# Substitutions in a nanobody against a Dyella antitoxin domain

The target was an antitoxin Xre/MbcA/ParS-like toxin-binding domain-containing protein from Dyella.

Target sequence: MDSSLISDCAAHVLSIAENLSGDHDRAVAWLKESLATFDGKSALELIAEGRTDAVLRYLASIESGYVG

Starting nanobody, numbered sequentially along the chain: QVQLVETGGGLVQTGGSLRLSCKASGRTDNIVYMGWFRQAPGKERDFVAKIRWVSGSTTYADSVKGRFTISRDNASNMVYLLMNNLKPEDTAVYYCAAVVLGGDREVGPDGFQYWGQGTQVTVSS

Co-folded model of the target and the binder:
């Protein structure tokens, strides 16, 4: 995946995370944080590996993957 | 990483009111939702209400609409459940629940990650 596509993916993910957290700096911090749910990788690392879909599925579960 | 503590449960007569509180502590920087569930003896845990942390948008189970009100105080990381016109069928253990961005566990099938230990609400006839 070229760096332009990675940048677009990261911007898209960041926009979603910012909407959830309500704060740009906290969303950026989350993007870089190693998470157990990502096997110790960050969302940014998954994006760089071409696994943006995994990050988007995670965010969907947070926002409300459940209909109740 | 997130601890939830419920207070305010007790014994109340049919038609009465009660207000539950839940304090979130720990890594609470990115709360996305807080909510309430309840579990009556021998039954599955049922959704009661949730509030989207940033916007304040609320969702209620049909069985409590018009009687219960969820609210939050962002500054203190508190969520509240005001329960009016209580009925015997509202008798249950009430659990506070939360979803955070960046938590150390997956969101469960009910849409939440972290749970309190519960507080008993008993509505007598």
């Amino acid at each position: 995946m070229d760096s332009s596509l990675i940048s677009d993916c990261a911007a898209h993910v960041l926009s979603i995370a910012e909407n959830l957290s309500g704060d740009h700096d906290r969303a950026v911090a989350w993007l870089k944080e190693s998470l157990a749910t990502f096997d110790g990788k960050s969302a940014l690392e998954l994006i760089a590996e071409g696994r943006t879909d995994a990050v988007l599925r995670y965010l969907a579960s947070i926002e409300s993957g459940y209909v109740g | 990483q997130v601890q939830l503590v419920e207070t305010g449960g007790g014994l109340v007569q049919t038609g009465g009111s009660l207000r539950l509180s839940c304090k979130a502590s720990g890594r609470t920087d990115n709360i996305v939702y807080m909510g309430w569930f309840r579990q009556a003896p021998g039954k599955e845990r049922d959704f009661v209400a949730k509030i989207r942390w940033v916007s304040g948008s609320t969702t209620y189970a049909d069985s409590v609409k018009g009687r219960f009100t969820i609210s939050r105080d962002n500054a203190s990381n508190m969520v509240y459940l005001l329960m009016n016109n209580l009925k015997p069928e509202d008798t249950a253990v009430y659990y506070c629940a939360a979803v955070v961005l960046g938590g150390d566990r997956e969101v469960g099938p009910d849409g939440f990650q972290y749970w309190g230990q519960g507080t008993q609400v008993t509505v007598s006839s």

All structures and binding effects described here were computed rather than measured.

1. R27W read as a loss for predicted binding against the reference, meaning the best design so far, here the starting nanobody. Binder Arg27, in the CDR1 loop, had formed a salt bridge with target Glu33, whereas tryptophan only grazed that residue. A neutral ring cannot pair with a carboxylate as arginine does, which probably accounted for the loss.

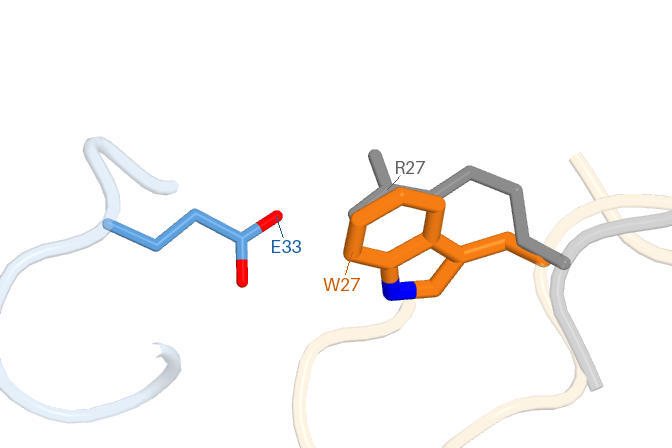
R27W beside target Glu33, with the old side chain in gray, the new one in orange and the target in blue. The close-ups each come from a single predicted structure, whose polar contacts are dashed; only those that persist from model to model count as bonds in the text.

2. R52H seemed to hurt modelled binding badly. Binder Arg52, in CDR2, had hydrogen-bonded to the backbone and side chain of target Asn19 and rested against Leu20; the shorter histidine hardly reached either. Binder Phe47 gained contact with target Tyr66, but binder Asn30 lost its packing against target Ser21 and its hydrogen bond to Arg26. With changes in several places, the cost could not be assigned to one contact.

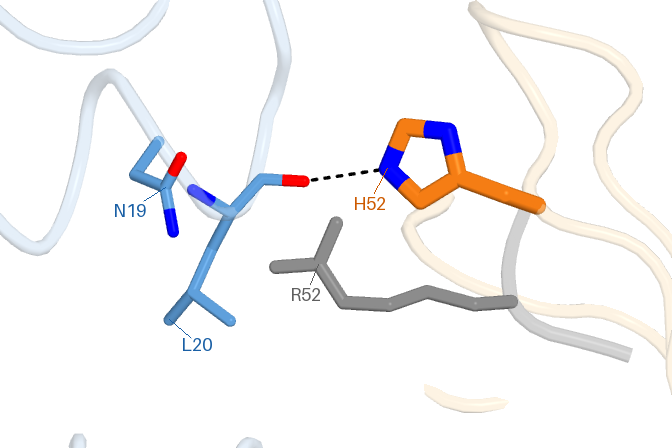
R52H with target Asn19 and Leu20.

3. The L101K variant lost a great deal of predicted affinity. Binder Leu101, in CDR3, had nestled against target Ala17 and Trp30, both in helices. With lysine there, the nanobody could not be placed reliably, so there were no new contacts to interpret. The likely difficulty was bringing a charge, which prefers water, onto a nonpolar patch.

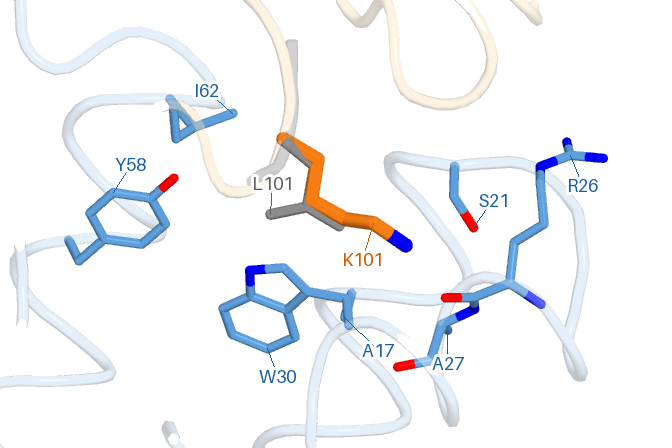
L101K laid onto the earlier design's pose, with target residues including Ala17, Trp30, Tyr58 and Ile62.

4. Set against the reference, the computed affinity of R52P came out about even, and the substitution was not kept. Proline gave up arginine's contacts with target Asn19 and Leu20 and lay against Tyr66 instead. Binder Val32 and Tyr33 also met target Tyr66, while Tyr33 gained contact with target Gly65 and lost its hydrogen bond to the Glu63 backbone. The bonds to Asn19 thus appeared dispensable, perhaps because the new packing compensated.

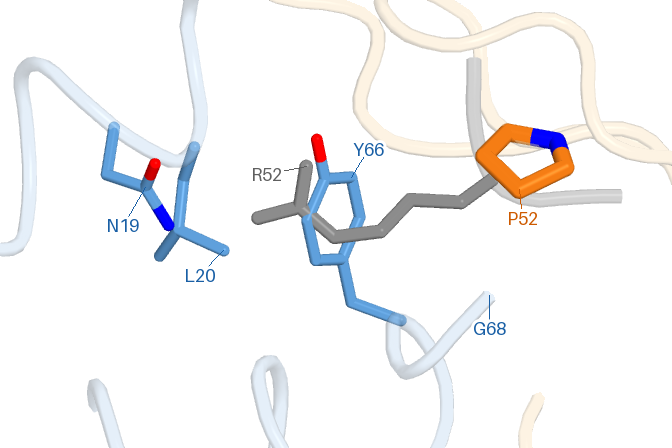
R52P with target Asn19, Leu20, Tyr66 and Gly68.

5. Y33V and R105Q together improved predicted target engagement, and this variant became the reference. In CDR1, binder Tyr33 had packed against target Glu63 and bonded to its backbone; valine only brushed Gly65 and Tyr66. In CDR3, binder Arg105 had skimmed target Thr37, and glutamine made no lasting contact. Binder Arg52 exchanged its bonds to target Asn19 for one to the Tyr66 backbone, and both it and binder Val32 packed against that tyrosine. The smaller residue at position 33 may have allowed this rearrangement, but neither substitution was tested alone.

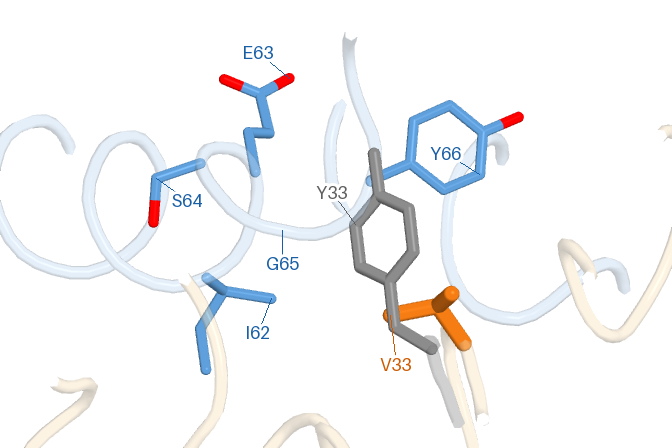
Y33V with the target stretch from Ile62 to Tyr66.

6. With I31W and V107N, predicted affinity decreased. Binder position 31, in CDR1, traded a faint contact with target Leu20 for one with Ser21. In CDR3, Asn107 kept valine's packing against target Ser61 and Ile62 and added hydrogen bonds to both. However, binder Asn30 lost contact with target Ser21 and its bond to Arg26, and binder Arg52 lost a bond to the target Gly68 backbone. Local gains may have been outweighed elsewhere, though either substitution could have been responsible.

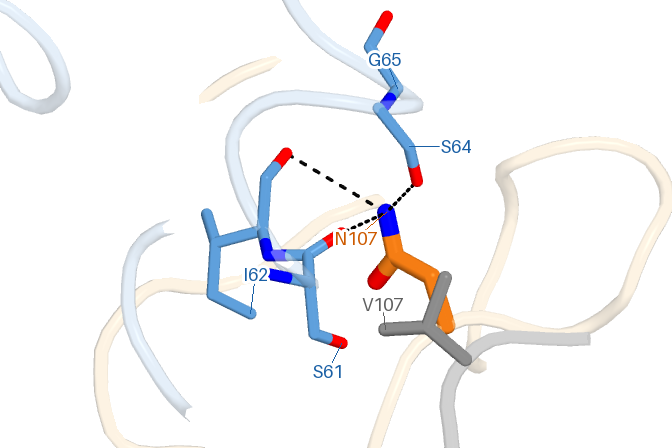
V107N with target Ser61, Ile62, Ser64 and Gly65.

7. V54S with V107I amounted to a loss for modelled binding. Binder Val54, in CDR2, had sat against target Gly22, whereas serine only skimmed Ser21 and Gly22. Binder Ile107 met target Ser61 and Ile62, as valine had. Binder Asn30 gained a hydrogen bond to the target Arg26 backbone, while binder Arg52 lost its bond to Gly68. Poorer packing at position 54 and extra bulk at 107 were both plausible causes.

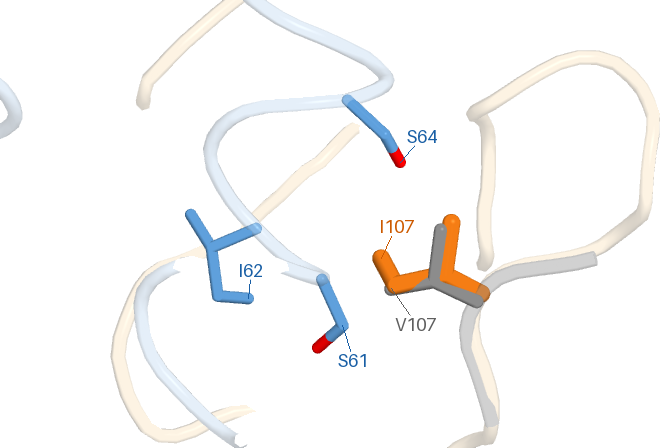
V107I with target Ser61, Ile62 and Ser64.

8. F112Y appeared to do severe harm to predicted binding. This CDR3 residue lay at the edge of contact with target Gly65 both before and after gaining its hydroxyl group. Farther away, hydrogen bonds disappeared between binder Asn30 and target Arg26, and between binder Arg52 and target Gly68. The contacts at position 112 itself did not explain so large an effect.

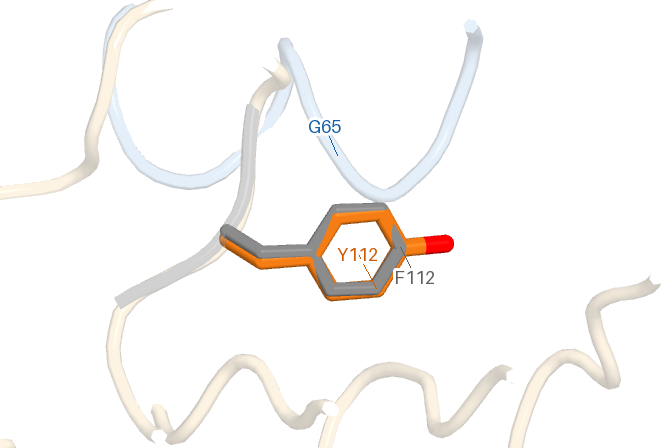
F112Y near target Gly65.

9. The variant carrying R52S and V100L lost much of its computed affinity. Binder Arg52 had lain against target Tyr66 and bonded to the backbones of Tyr66 and Gly68, while binder Val100, in CDR3, had lightly touched target Tyr58 and Ile62. No dependable arrangement of the complex emerged. Serine was probably too short to reproduce arginine's bonds, but the larger leucine could also have contributed.

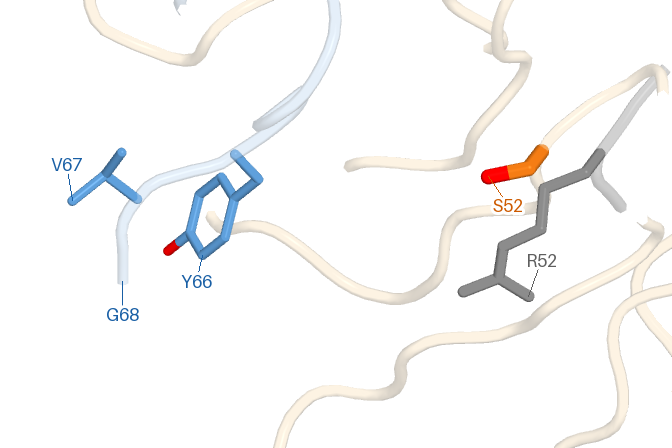
R52S with target Tyr66, Val67 and Gly68.

10. The predicted affinity of R27P with L101Y came out far behind the reference. The substitutions replaced the arginine that paired with target Glu33 and the leucine that fitted against target Ala17 and Trp30, and the binder's placement became uncertain. Proline removes the charge and restricts the backbone, while tyrosine is larger and more polar than leucine. Either could have unsettled the interface.

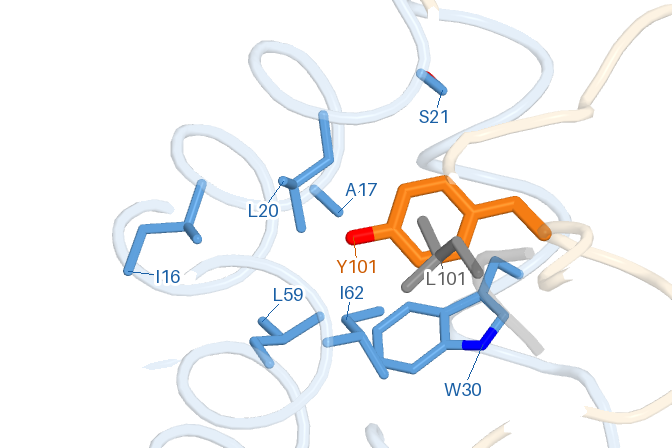
L101Y among target residues including Ala17, Leu20, Trp30 and Ile62.

11. G102A and F112M, both in CDR3, reduced modelled target engagement. Binder Gly102 had made a backbone hydrogen bond to target Tyr58; alanine merely brushed Trp30, Glu33, Leu35 and Tyr58. Binder Met112 lost phenylalanine's faint contact with target Gly65. The backbones of binder Leu101 and Gly103 picked up bonds to Tyr58, but Leu101 left target Ala17, and binder Asn30 lost its Ser21 contact and Arg26 bond. This suggested a shifted loop, without showing which substitution had moved it.

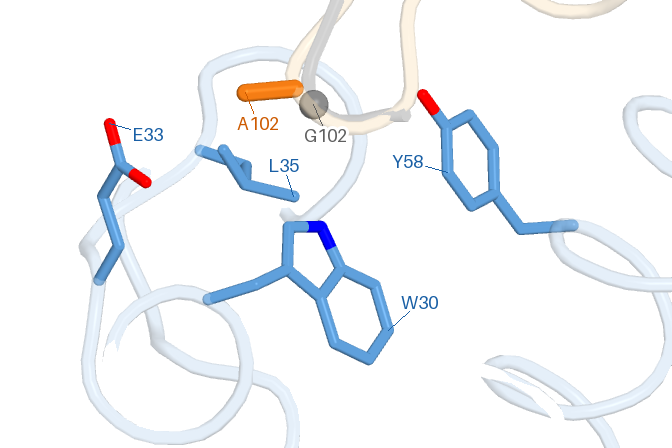
G102A with target Trp30, Glu33, Leu35 and Tyr58.

12. The V54N variant's predicted affinity increased, making it the new reference. Asparagine preserved valine's packing against target Gly22, reached Tyr66, and hydrogen-bonded to both Tyr66 and the Asn19 backbone. Its amide can donate and accept hydrogen bonds, which probably suited it to bridging these two parts of the target. Binder Asn30 also replaced its packing against target Ser21 with a hydrogen bond and gained another to the Arg26 backbone, while the backbone of binder Gly103 bonded to target Tyr58.

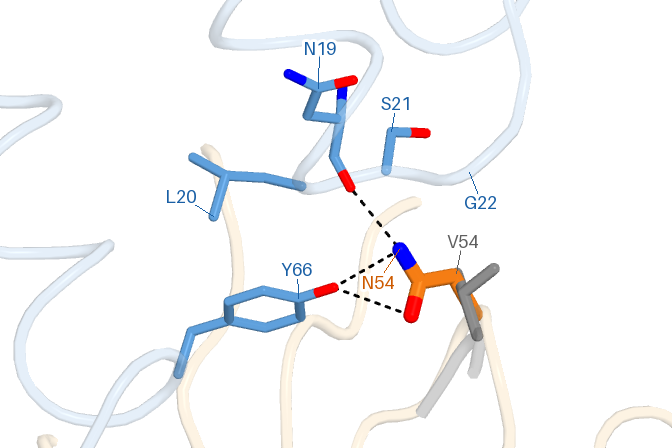
V54N with target Asn19, Leu20, Ser21, Gly22 and Tyr66.

13. R52H, made on this new reference, registered as a large loss for predicted binding. Histidine retained arginine's packing and backbone bond at target Tyr66 but lacked the bond to Gly68. Binder Val32 also parted from target Ile62, and binder Asn54 lost its hydrogen bond to Tyr66. In this setting, arginine's reach may have helped hold the target's tail in place for neighbouring contacts.

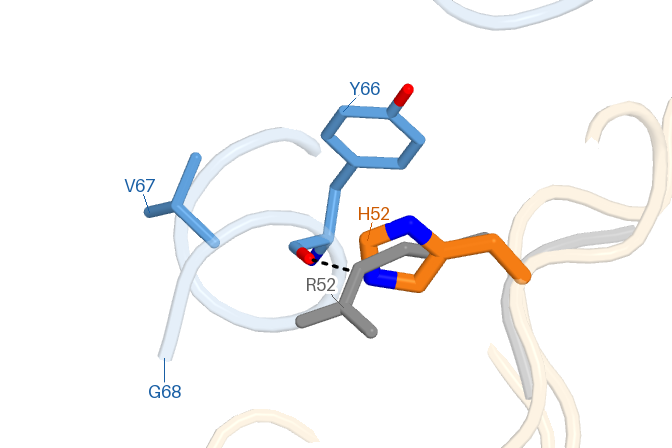
R52H with target Tyr66, Val67 and Gly68.

14. V99M with G102E seemed to hurt computed binding greatly. In CDR3, binder Val99 had packed against target Ile62, and the Gly102 backbone had bonded to target Tyr58. The variant yielded no trustworthy bound structure. Methionine might have crowded the target helix, or glutamate might have put bulk and negative charge too near target Glu33; the two effects could not be separated.

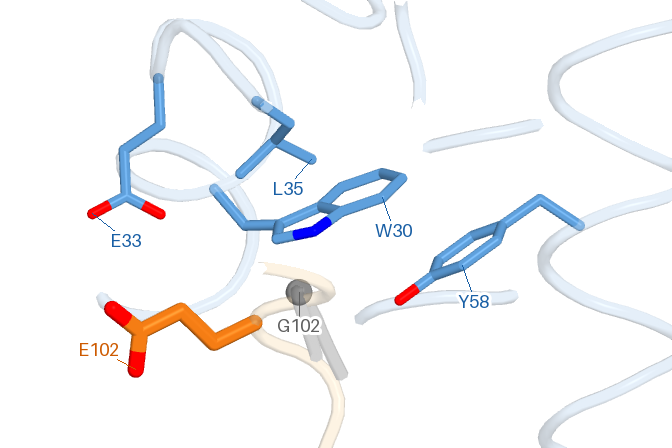
G102E with target Trp30, Glu33, Leu35 and Tyr58.

15. The variant combining R27N and R52L suffered a steep drop in predicted affinity. Binder Asn27 made no steady contact in place of the salt bridge to target Glu33. Binder Leu52 still lay against target Tyr66, but its hydrocarbon side chain could not supply arginine's bonds to the Tyr66 and Gly68 backbones. Binder Asn30, Val32 and Asn54 lost interactions too. Removing polar contacts from two loops at once probably contributed, in unknown proportions.

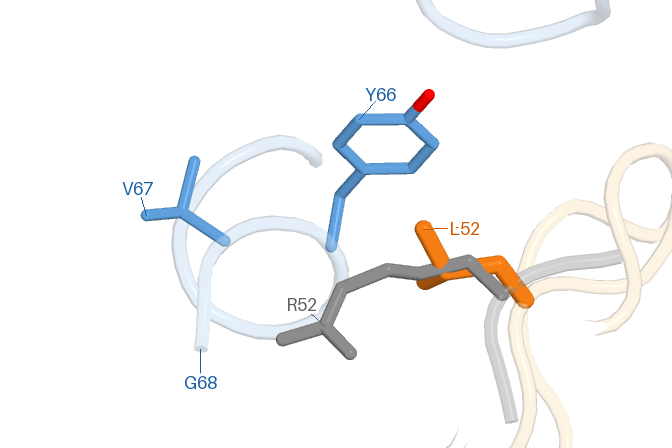
R52L with target Tyr66, Val67 and Gly68.

16. The modelled affinity of N30Y fell far behind the reference. Binder Asn30, in CDR1, had hydrogen-bonded to target Ser21 and to both the side chain and backbone of Arg26, while also packing against Arg26. Tyrosine kept only the packing. The compact amide apparently served several closely spaced partners in a way that a hydroxyl at the end of a ring could not.

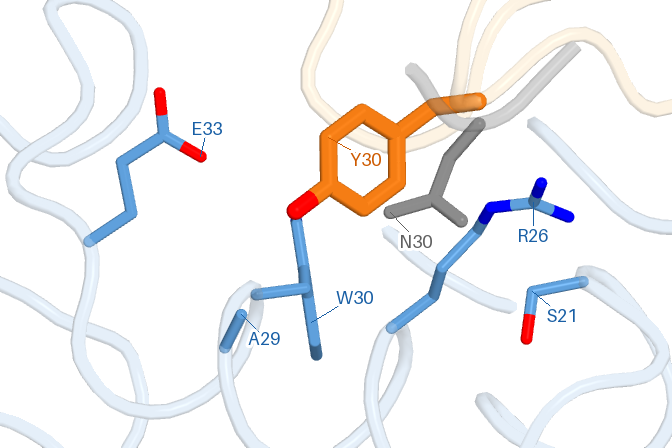
N30Y with target residues including Ser21, Arg26 and Trp30.

17. V107I on its own reduced predicted target engagement. Isoleucine rested against target Ser61 and Ile62 as valine had, but binder Asn30 lost its hydrogen bond to target Ser21. The extra carbon found no new partner and may have nudged the binder out of position. It could likewise have contributed to the loss in variant 7, although the reference had changed since.

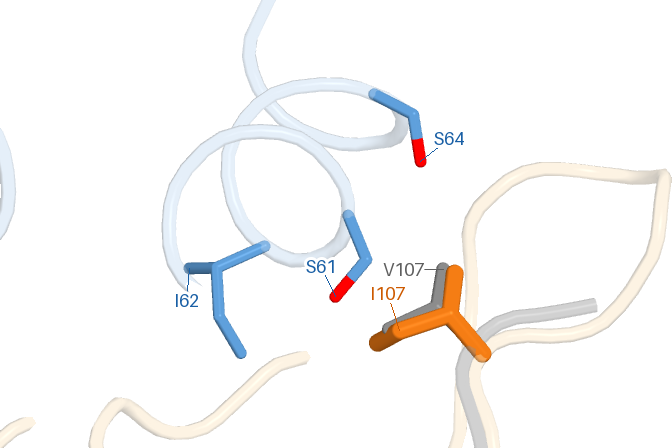
V107I beside target Ser61, Ile62 and Ser64.

18. The V107L variant's computed affinity decreased sharply. Leucine also preserved the packing against target Ser61 and Ile62, yet hydrogen bonds were lost from binder Asn30, Gly103 and Gly111 to target Ser21, Tyr58 and Gly65, respectively. Every variant replacing Val107 had fared worse, suggesting that valine's small, branched shape let the surrounding loop sit close to the target.

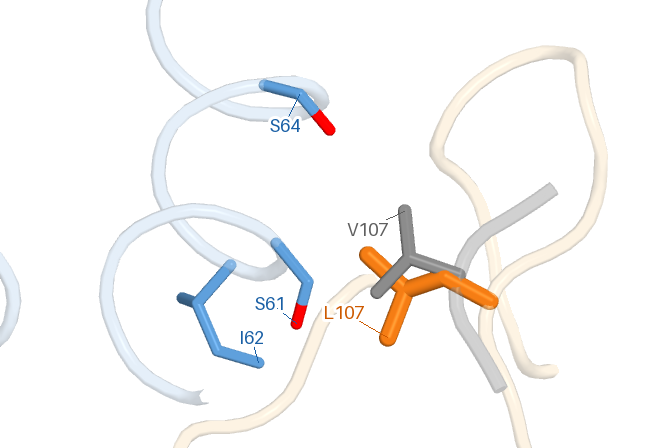
V107L with target Ser61, Ile62 and Ser64.

The best design overall was variant 12, carrying Y33V, V54N and R105Q. It was predicted to bind better than the starting nanobody, and its interface was modelled with confidence.

Final sequence: QVQLVETGGGLVQTGGSLRLSCKASGRTDNIVVMGWFRQAPGKERDFVAKIRWNSGSTTYADSVKGRFTISRDNASNMVYLLMNNLKPEDTAVYYCAAVVLGGDQEVGPDGFQYWGQGTQVTVSS

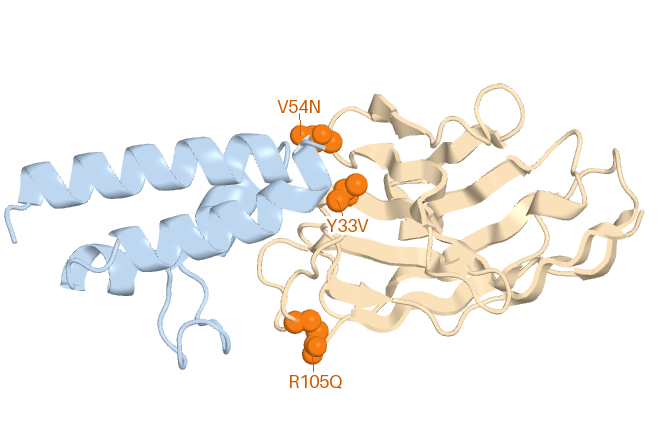
The final complex, with the target in pale blue, the binder in pale orange and the side chains that differ from the start as orange spheres.

The predictions favored a binder with a closely fitted nonpolar centre. Binder Leu101 covered target Ala17, Trp30 and Ile62, while binder Val32, Val99 and Val107 gathered around that same isoleucine. The backbones of binder Gly102 and Gly103 bonded to target Tyr58, and that of Gly111 to target Gly65.

Around this centre they favored polar groups of suitable reach: binder Arg27 for target Glu33, Asn30 for target Ser21 and Arg26, Asn54 for target Asn19 and Tyr66, and Arg52 for the backbone of the target's tail. Binder Lys50 and the Asp29 backbone added hydrogen bonds, though neither position was varied. Binder Val33 and Gln105 were supported only as a pair.

The computed results argued against lysine at binder position 101, larger side chains at 107, tryptophan at 27, histidine at 52, and tyrosine at 30 or 112. Replacing Gly102 also looked unfavorable, although it was only tried alongside other substitutions. Added hydrogen bonds did not guarantee better predicted binding; they looked most useful when the contacts in the other loops survived.